# Substitutions in a nanobody against D,D-heptose 1,7-bisphosphate phosphatase

The target was bacterial D,D-heptose 1,7-bisphosphate phosphatase.

Target sequence: MMKKTIFLDRDGVISKYYPGDWTKKWKEFSFLPGVKDALEKLTRANYQIVIISNQAGVSKGLFGLKALRKITKRMKEELRKSGGRIKKVYYCPHQDEDNCSGRKPKVGLFKKAEKDLGYINFEQTFFVGDSEIDILAGKNIGTKTILVLTGKIKSKEETKNWQKQLDYVTTDLPSAVEIILNPPSS

Starting nanobody, numbered sequentially along the chain: QVQLVETGGGLVQAGGSLRLSCAASGNIFDLFKMGWYRQAPGKQRELVAAISSSGNTAYADSVQGRFTISRDNAKNAVYLQMNSLTPEDTAVYFCNARILRPAGPFGAKTYWGQGTQVTVSS

All structures and binding outcomes described here were predicted by computation, and none was measured.

## 1. Leucine 100 to phenylalanine

After substitution of leucine 100 to phenylalanine in CDR3, the binder was predicted to bind more loosely. Leu100 had rested against target Ile141, whereas the aromatic ring met target Val107 instead. This suggested that the branched side chain suited that hydrophobic surface better. The starting design remained the incumbent.

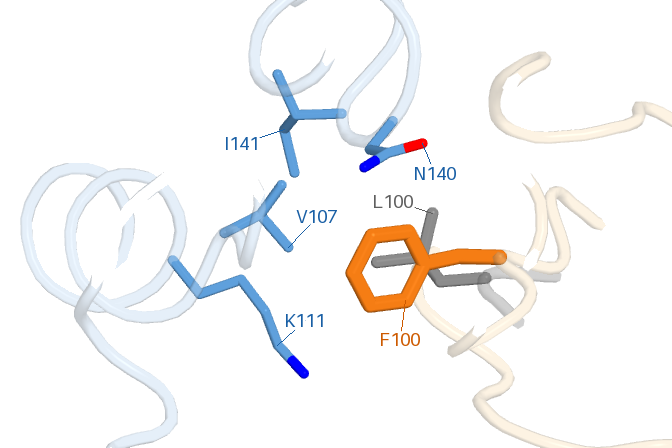
Leucine 100 (gray) to phenylalanine (orange), with target Val107, Lys111, Asn140 and Ile141 in blue. Here and below, any dashes link polar atoms that lie close in one sampled model; a bond that most other predictions lack is treated as absent in the text.

## 2. Asparagine 56 to aspartate

For the asparagine 56 to aspartate variant in CDR2, the computed strength of binding shrank sharply. Asn56 had hydrogen-bonded to the side chain and backbone of target Glu114 and lain against Gly118 and Tyr119. The variant could not be placed reliably and was discarded. Aspartate probably failed because it replaced a hydrogen-bond donor with a negative charge beside a glutamate.

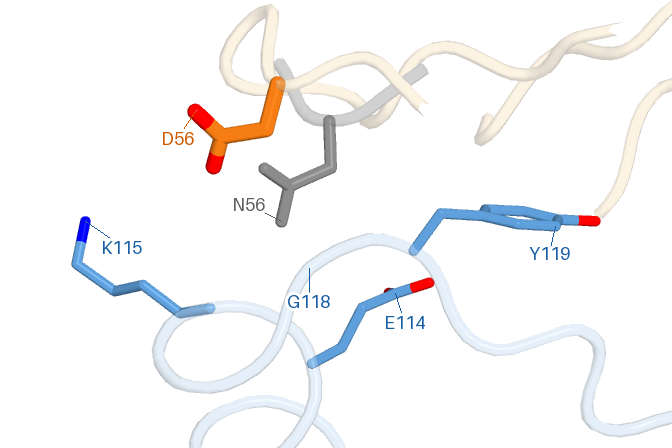
Asparagine 56 to aspartate, with target Glu114, Lys115, Gly118 and Tyr119.

## 3. Serine 53 to aspartate

With serine 53 changed to aspartate in CDR2, binding was expected to be better. Ser53 had made no consistent contact, while Asp53 formed a salt bridge with target Lys111. Giving an idle position a complementary charge plausibly explained the gain, and this variant became the incumbent.

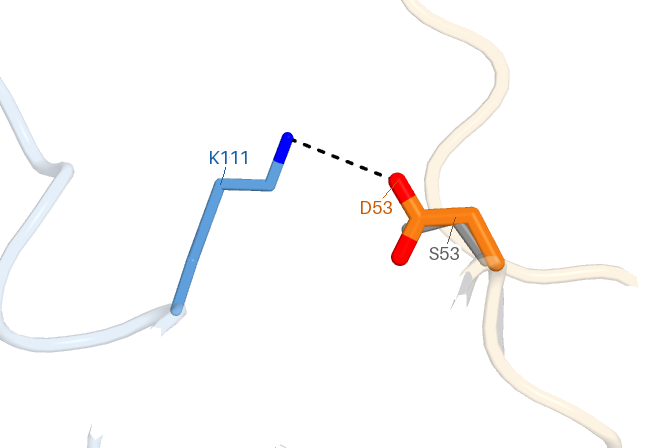
Serine 53 to aspartate, with target Lys111.

## 4. Phenylalanine 32 to leucine

The phenylalanine 32 to leucine variant in CDR1 was predicted to engage the target less strongly than the incumbent did. Leucine still touched target Lys111 and Ile141 but lost Phe122. Binder Lys33 also exchanged target Ile120 and Phe122 for Tyr119 and Glu123, and binder Asp53 came near the like charge of target Glu114. The aromatic ring may have helped seat this whole region, and it was retained.

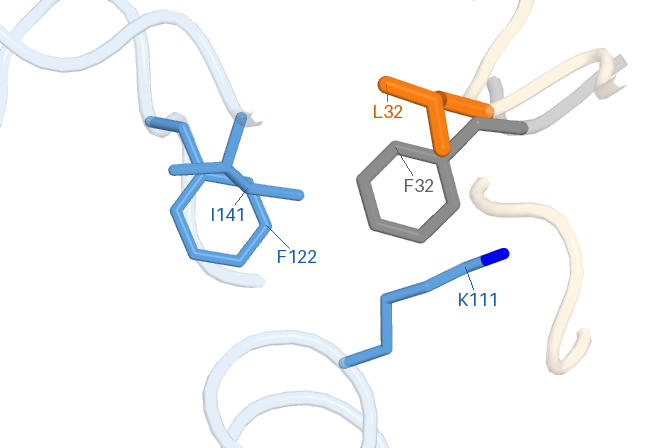
Phenylalanine 32 to leucine, with target Lys111, Phe122 and Ile141.

## 5. Alanine 58 to glycine

Changing alanine 58 to glycine in CDR2 seemed to diminish predicted affinity. The alanine methyl group had packed against target Met2 and Tyr119, which glycine only grazed. Binder Ser54 and Asn56 also lost hydrogen bonds to target Glu114, perhaps because the loop loosened. New contacts from binder Lys33 to Glu114 and binder Leu47 to Met2 apparently did not compensate, so alanine stayed.

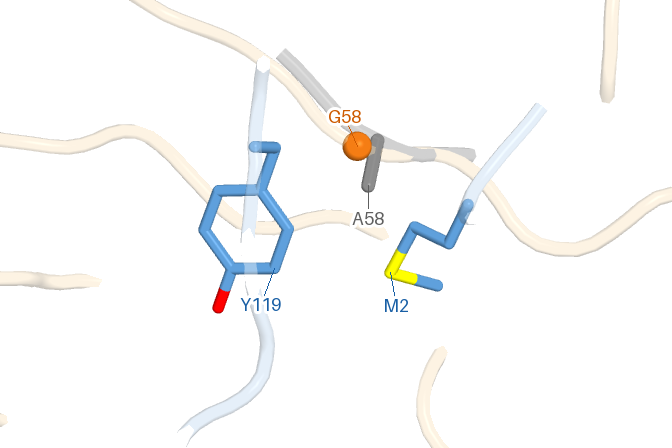
Alanine 58 to glycine, with target Met2 and Tyr119.

## 6. Serine 52 to asparagine

After substitution of serine 52 to asparagine in CDR2, modelled binding was looser. Asparagine kept the hydrogen bond to target Glu114 and added packing there and on Tyr119, while binder Lys33 gained a salt bridge to Glu114. However, binder Ser54 let go of target Glu114 and Lys115, and binder Asn56 lost its bond to the Glu114 backbone. The larger residue probably displaced its neighbors, and it was not kept.

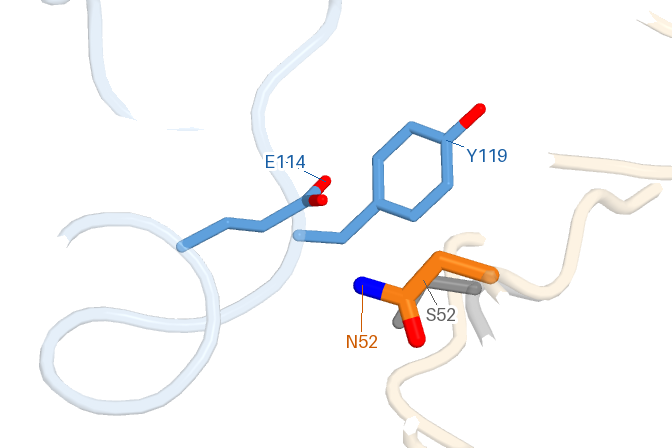
Serine 52 to asparagine, with target Glu114 and Tyr119.

## 7. Lysine 33 to serine

For the lysine 33 to serine variant in CDR1, the predicted strength of binding grew. Lysine had touched target Tyr119 and Phe122 and hydrogen-bonded to the Ile120 backbone, whereas serine scarcely reached Tyr119. Binder Phe32 traded target Ile141 for Glu114, binder Ser52 settled against Tyr119, and binder Asp53 lost its salt bridge. Removing a long, charged side chain may have let the loops sit more comfortably. This variant became the incumbent.

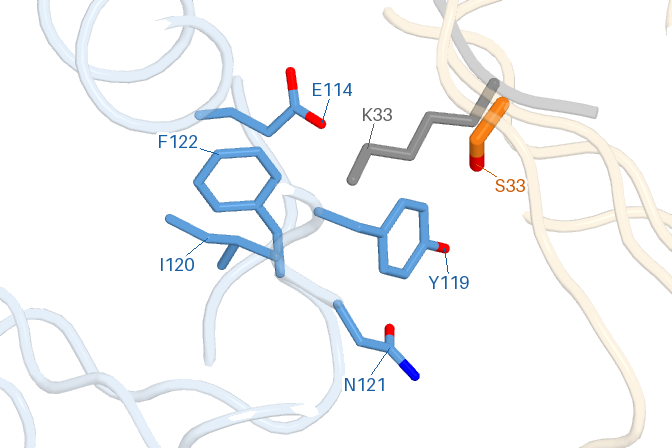
Lysine 33 to serine, with target Glu114, Tyr119, Ile120 and Phe122.

## 8. Phenylalanine 32 to tyrosine

With phenylalanine 32 changed to tyrosine in CDR1, binding was expected to be comparable. Tyrosine preserved the packing against target Lys111 and Phe122, though not Glu114. Together with the leucine result, this suggested that an aromatic ring reaching Phe122 mattered, while the hydroxyl added little. The incumbent stood.

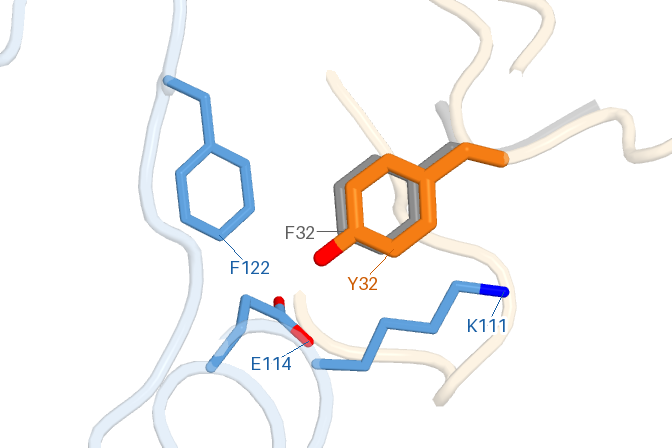
Phenylalanine 32 to tyrosine, with target Lys111, Glu114 and Phe122.

## 9. Serine 54 to arginine

The serine 54 to arginine variant in CDR2 was predicted to engage the target far less strongly than the incumbent did. Serine had hydrogen-bonded to target Glu114 and rested against Lys115. No dependable complex emerged for the variant, but a bulky cation could have been both crowded and repelled by this lysine-rich helix. Serine was retained.

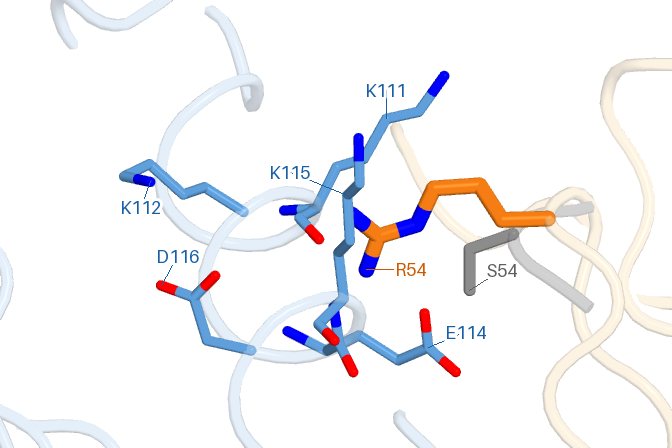
Serine 54 to arginine, overlaid on the earlier design's pose, with target Lys111, Lys112, Glu114 and Lys115.

## 10. Arginine 98 to methionine

Changing arginine 98 to methionine in CDR3 seemed to enhance computed affinity. Arginine had formed a salt bridge with target Glu123 and a hydrogen bond to the Gly142 backbone. Methionine gave these up, kept the packing against Glu123 and reached target Phe122. Nonpolar contact may have been worth more here than a charge that is costly to remove from water. The substitution was carried forward.

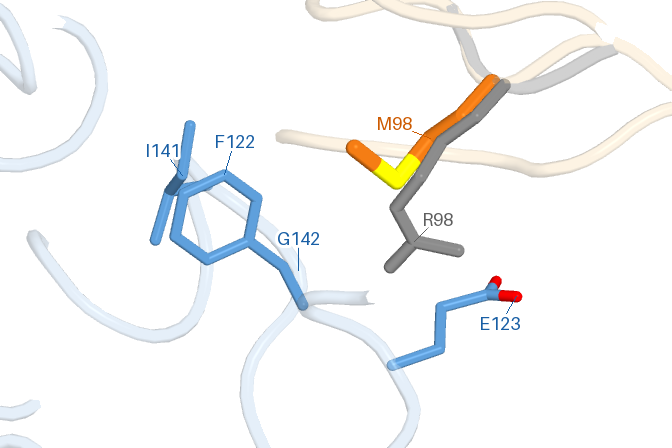
Arginine 98 to methionine, with target Phe122, Glu123, Ile141 and Gly142.

## 11. Isoleucine 51 to proline

After substitution of isoleucine 51 to proline in CDR2, the binder was predicted to bind much more loosely. Isoleucine had only brushed target Tyr119, so direct contact hardly explained the result, and the variant's placement was uncertain. Proline restricts the backbone and lacks an amide hydrogen, so it may have distorted the strand supporting CDR2. The incumbent was unchanged.

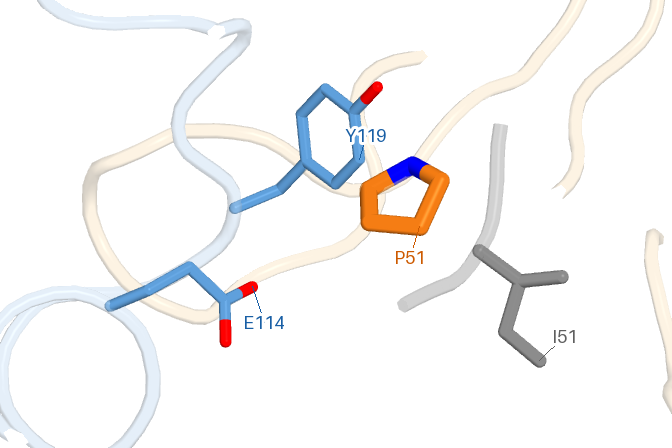
Isoleucine 51 to proline, overlaid on the earlier design's pose, with target Glu114 and Tyr119.

## 12. Serine 33 to arginine

For the serine 33 to arginine variant in CDR1, the modelled strength of binding shrank greatly. Where serine had made almost no contact, arginine formed a salt bridge with target Glu114, packed against Tyr119 and hydrogen-bonded to Tyr119 and the Ile120 backbone. Binder Asp53 even regained its bridge to target Lys111. These contacts did not explain the loss, although the lysine result also hinted that long cations were costly here. Serine stayed.

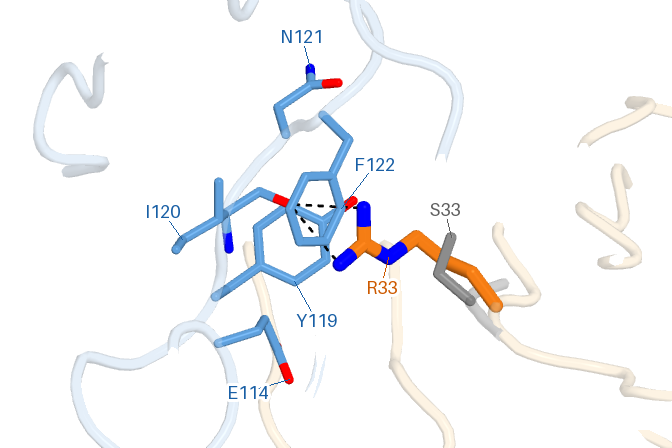
Serine 33 to arginine, with target Glu114, Tyr119, Ile120 and Phe122.

## 13. Phenylalanine 106 to serine

With phenylalanine 106 changed to serine in CDR3, binding was expected to be much the same. The ring had only skimmed target Lys139, and serine made no lasting contact. This side chain appeared to contribute little to the interface, and the incumbent was kept.

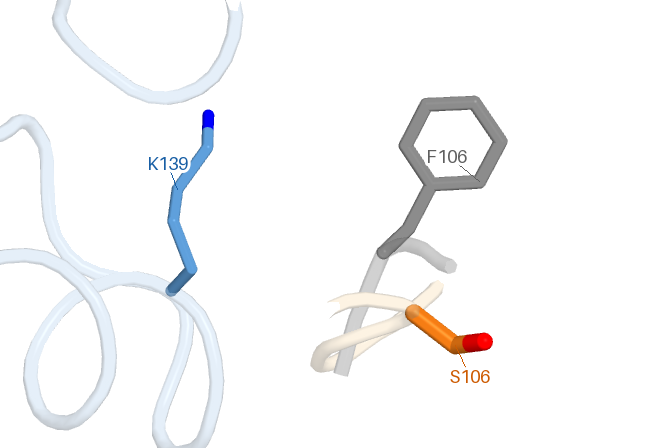
Phenylalanine 106 to serine, with target Lys139.

## 14. Phenylalanine 32 to glutamate

The phenylalanine 32 to glutamate variant in CDR1 was computed to engage the target far less strongly than the incumbent did. The ring had packed against target Lys111, Glu114 and Phe122, and without it no convincing arrangement was found. Lost aromatic packing and repulsion from Glu114 probably outweighed any attraction to Lys111. The variant was dropped.

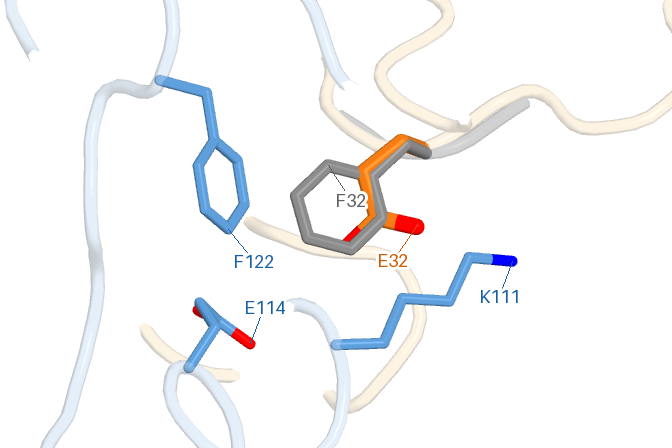
Phenylalanine 32 to glutamate, overlaid on the earlier design's pose, with target Lys111, Glu114 and Phe122.

## 15. Glycine 107 to threonine

Changing glycine 107 to threonine in CDR3 seemed to diminish predicted affinity. Either residue made only glancing contact with target Lys139 and Asn140, leaving the loss unexplained by contacts. Glycine may have permitted a loop shape that branched threonine resisted, and it was retained.

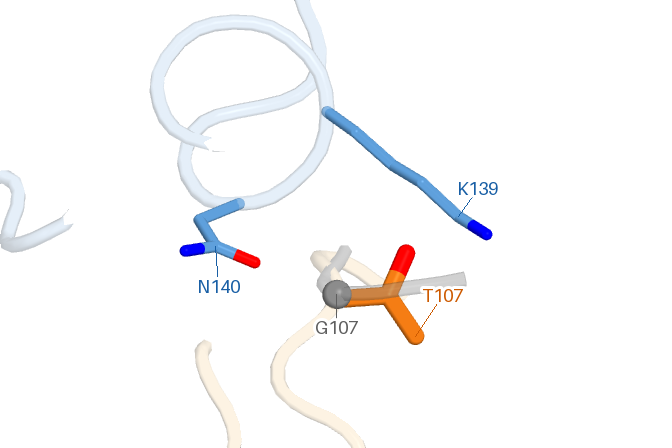
Glycine 107 to threonine, with target Lys139 and Asn140.

## The final design and the target's preferences

The best design combined serine 53 to aspartate, lysine 33 to serine and arginine 98 to methionine. It was predicted to bind far better than the starting nanobody, and its interface was modelled with confidence.

Final sequence: QVQLVETGGGLVQAGGSLRLSCAASGNIFDLFSMGWYRQAPGKQRELVAAISDSGNTAYADSVQGRFTISRDNAKNAVYLQMNSLTPEDTAVYFCNAMILRPAGPFGAKTYWGQGTQVTVSS

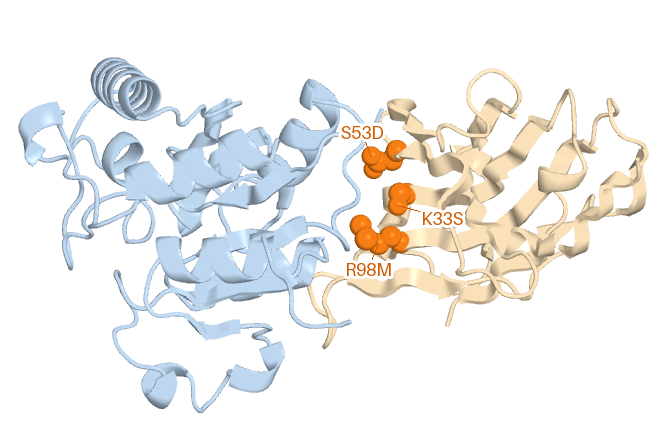
The final complex, with the target in pale blue, the binder in pale orange and the substituted side chains as orange spheres.

The predictions favored compact hydrogen-bond donors around target Glu114, supplied by binder Ser52, Ser54 and Asn56, with binder Ala50 and Ala58 against target Tyr119. They also favored an aromatic ring at binder position 32 and methionine at 98 against target Phe122, and a small residue at 33. Acidic residues suited the approach to target Lys111: binder Asp30 paired with it, and Asp53 helped when introduced, although its salt bridge did not persist. In CDR3, Leu100 and Ala108 covered target Ile141, the backbones of binder Pro105 and Ala108 bonded to target Lys139, and binder Thr110 bonded to target Glu123.

The predictions disfavored negative charge at binder positions 32 and 56, long cations at 33 and 54, added bulk at 52, 100 and 107, proline at 51 and glycine at 58. Overall, they appeared to reward side chains that fitted without disturbing their neighbors more than those that simply added contacts.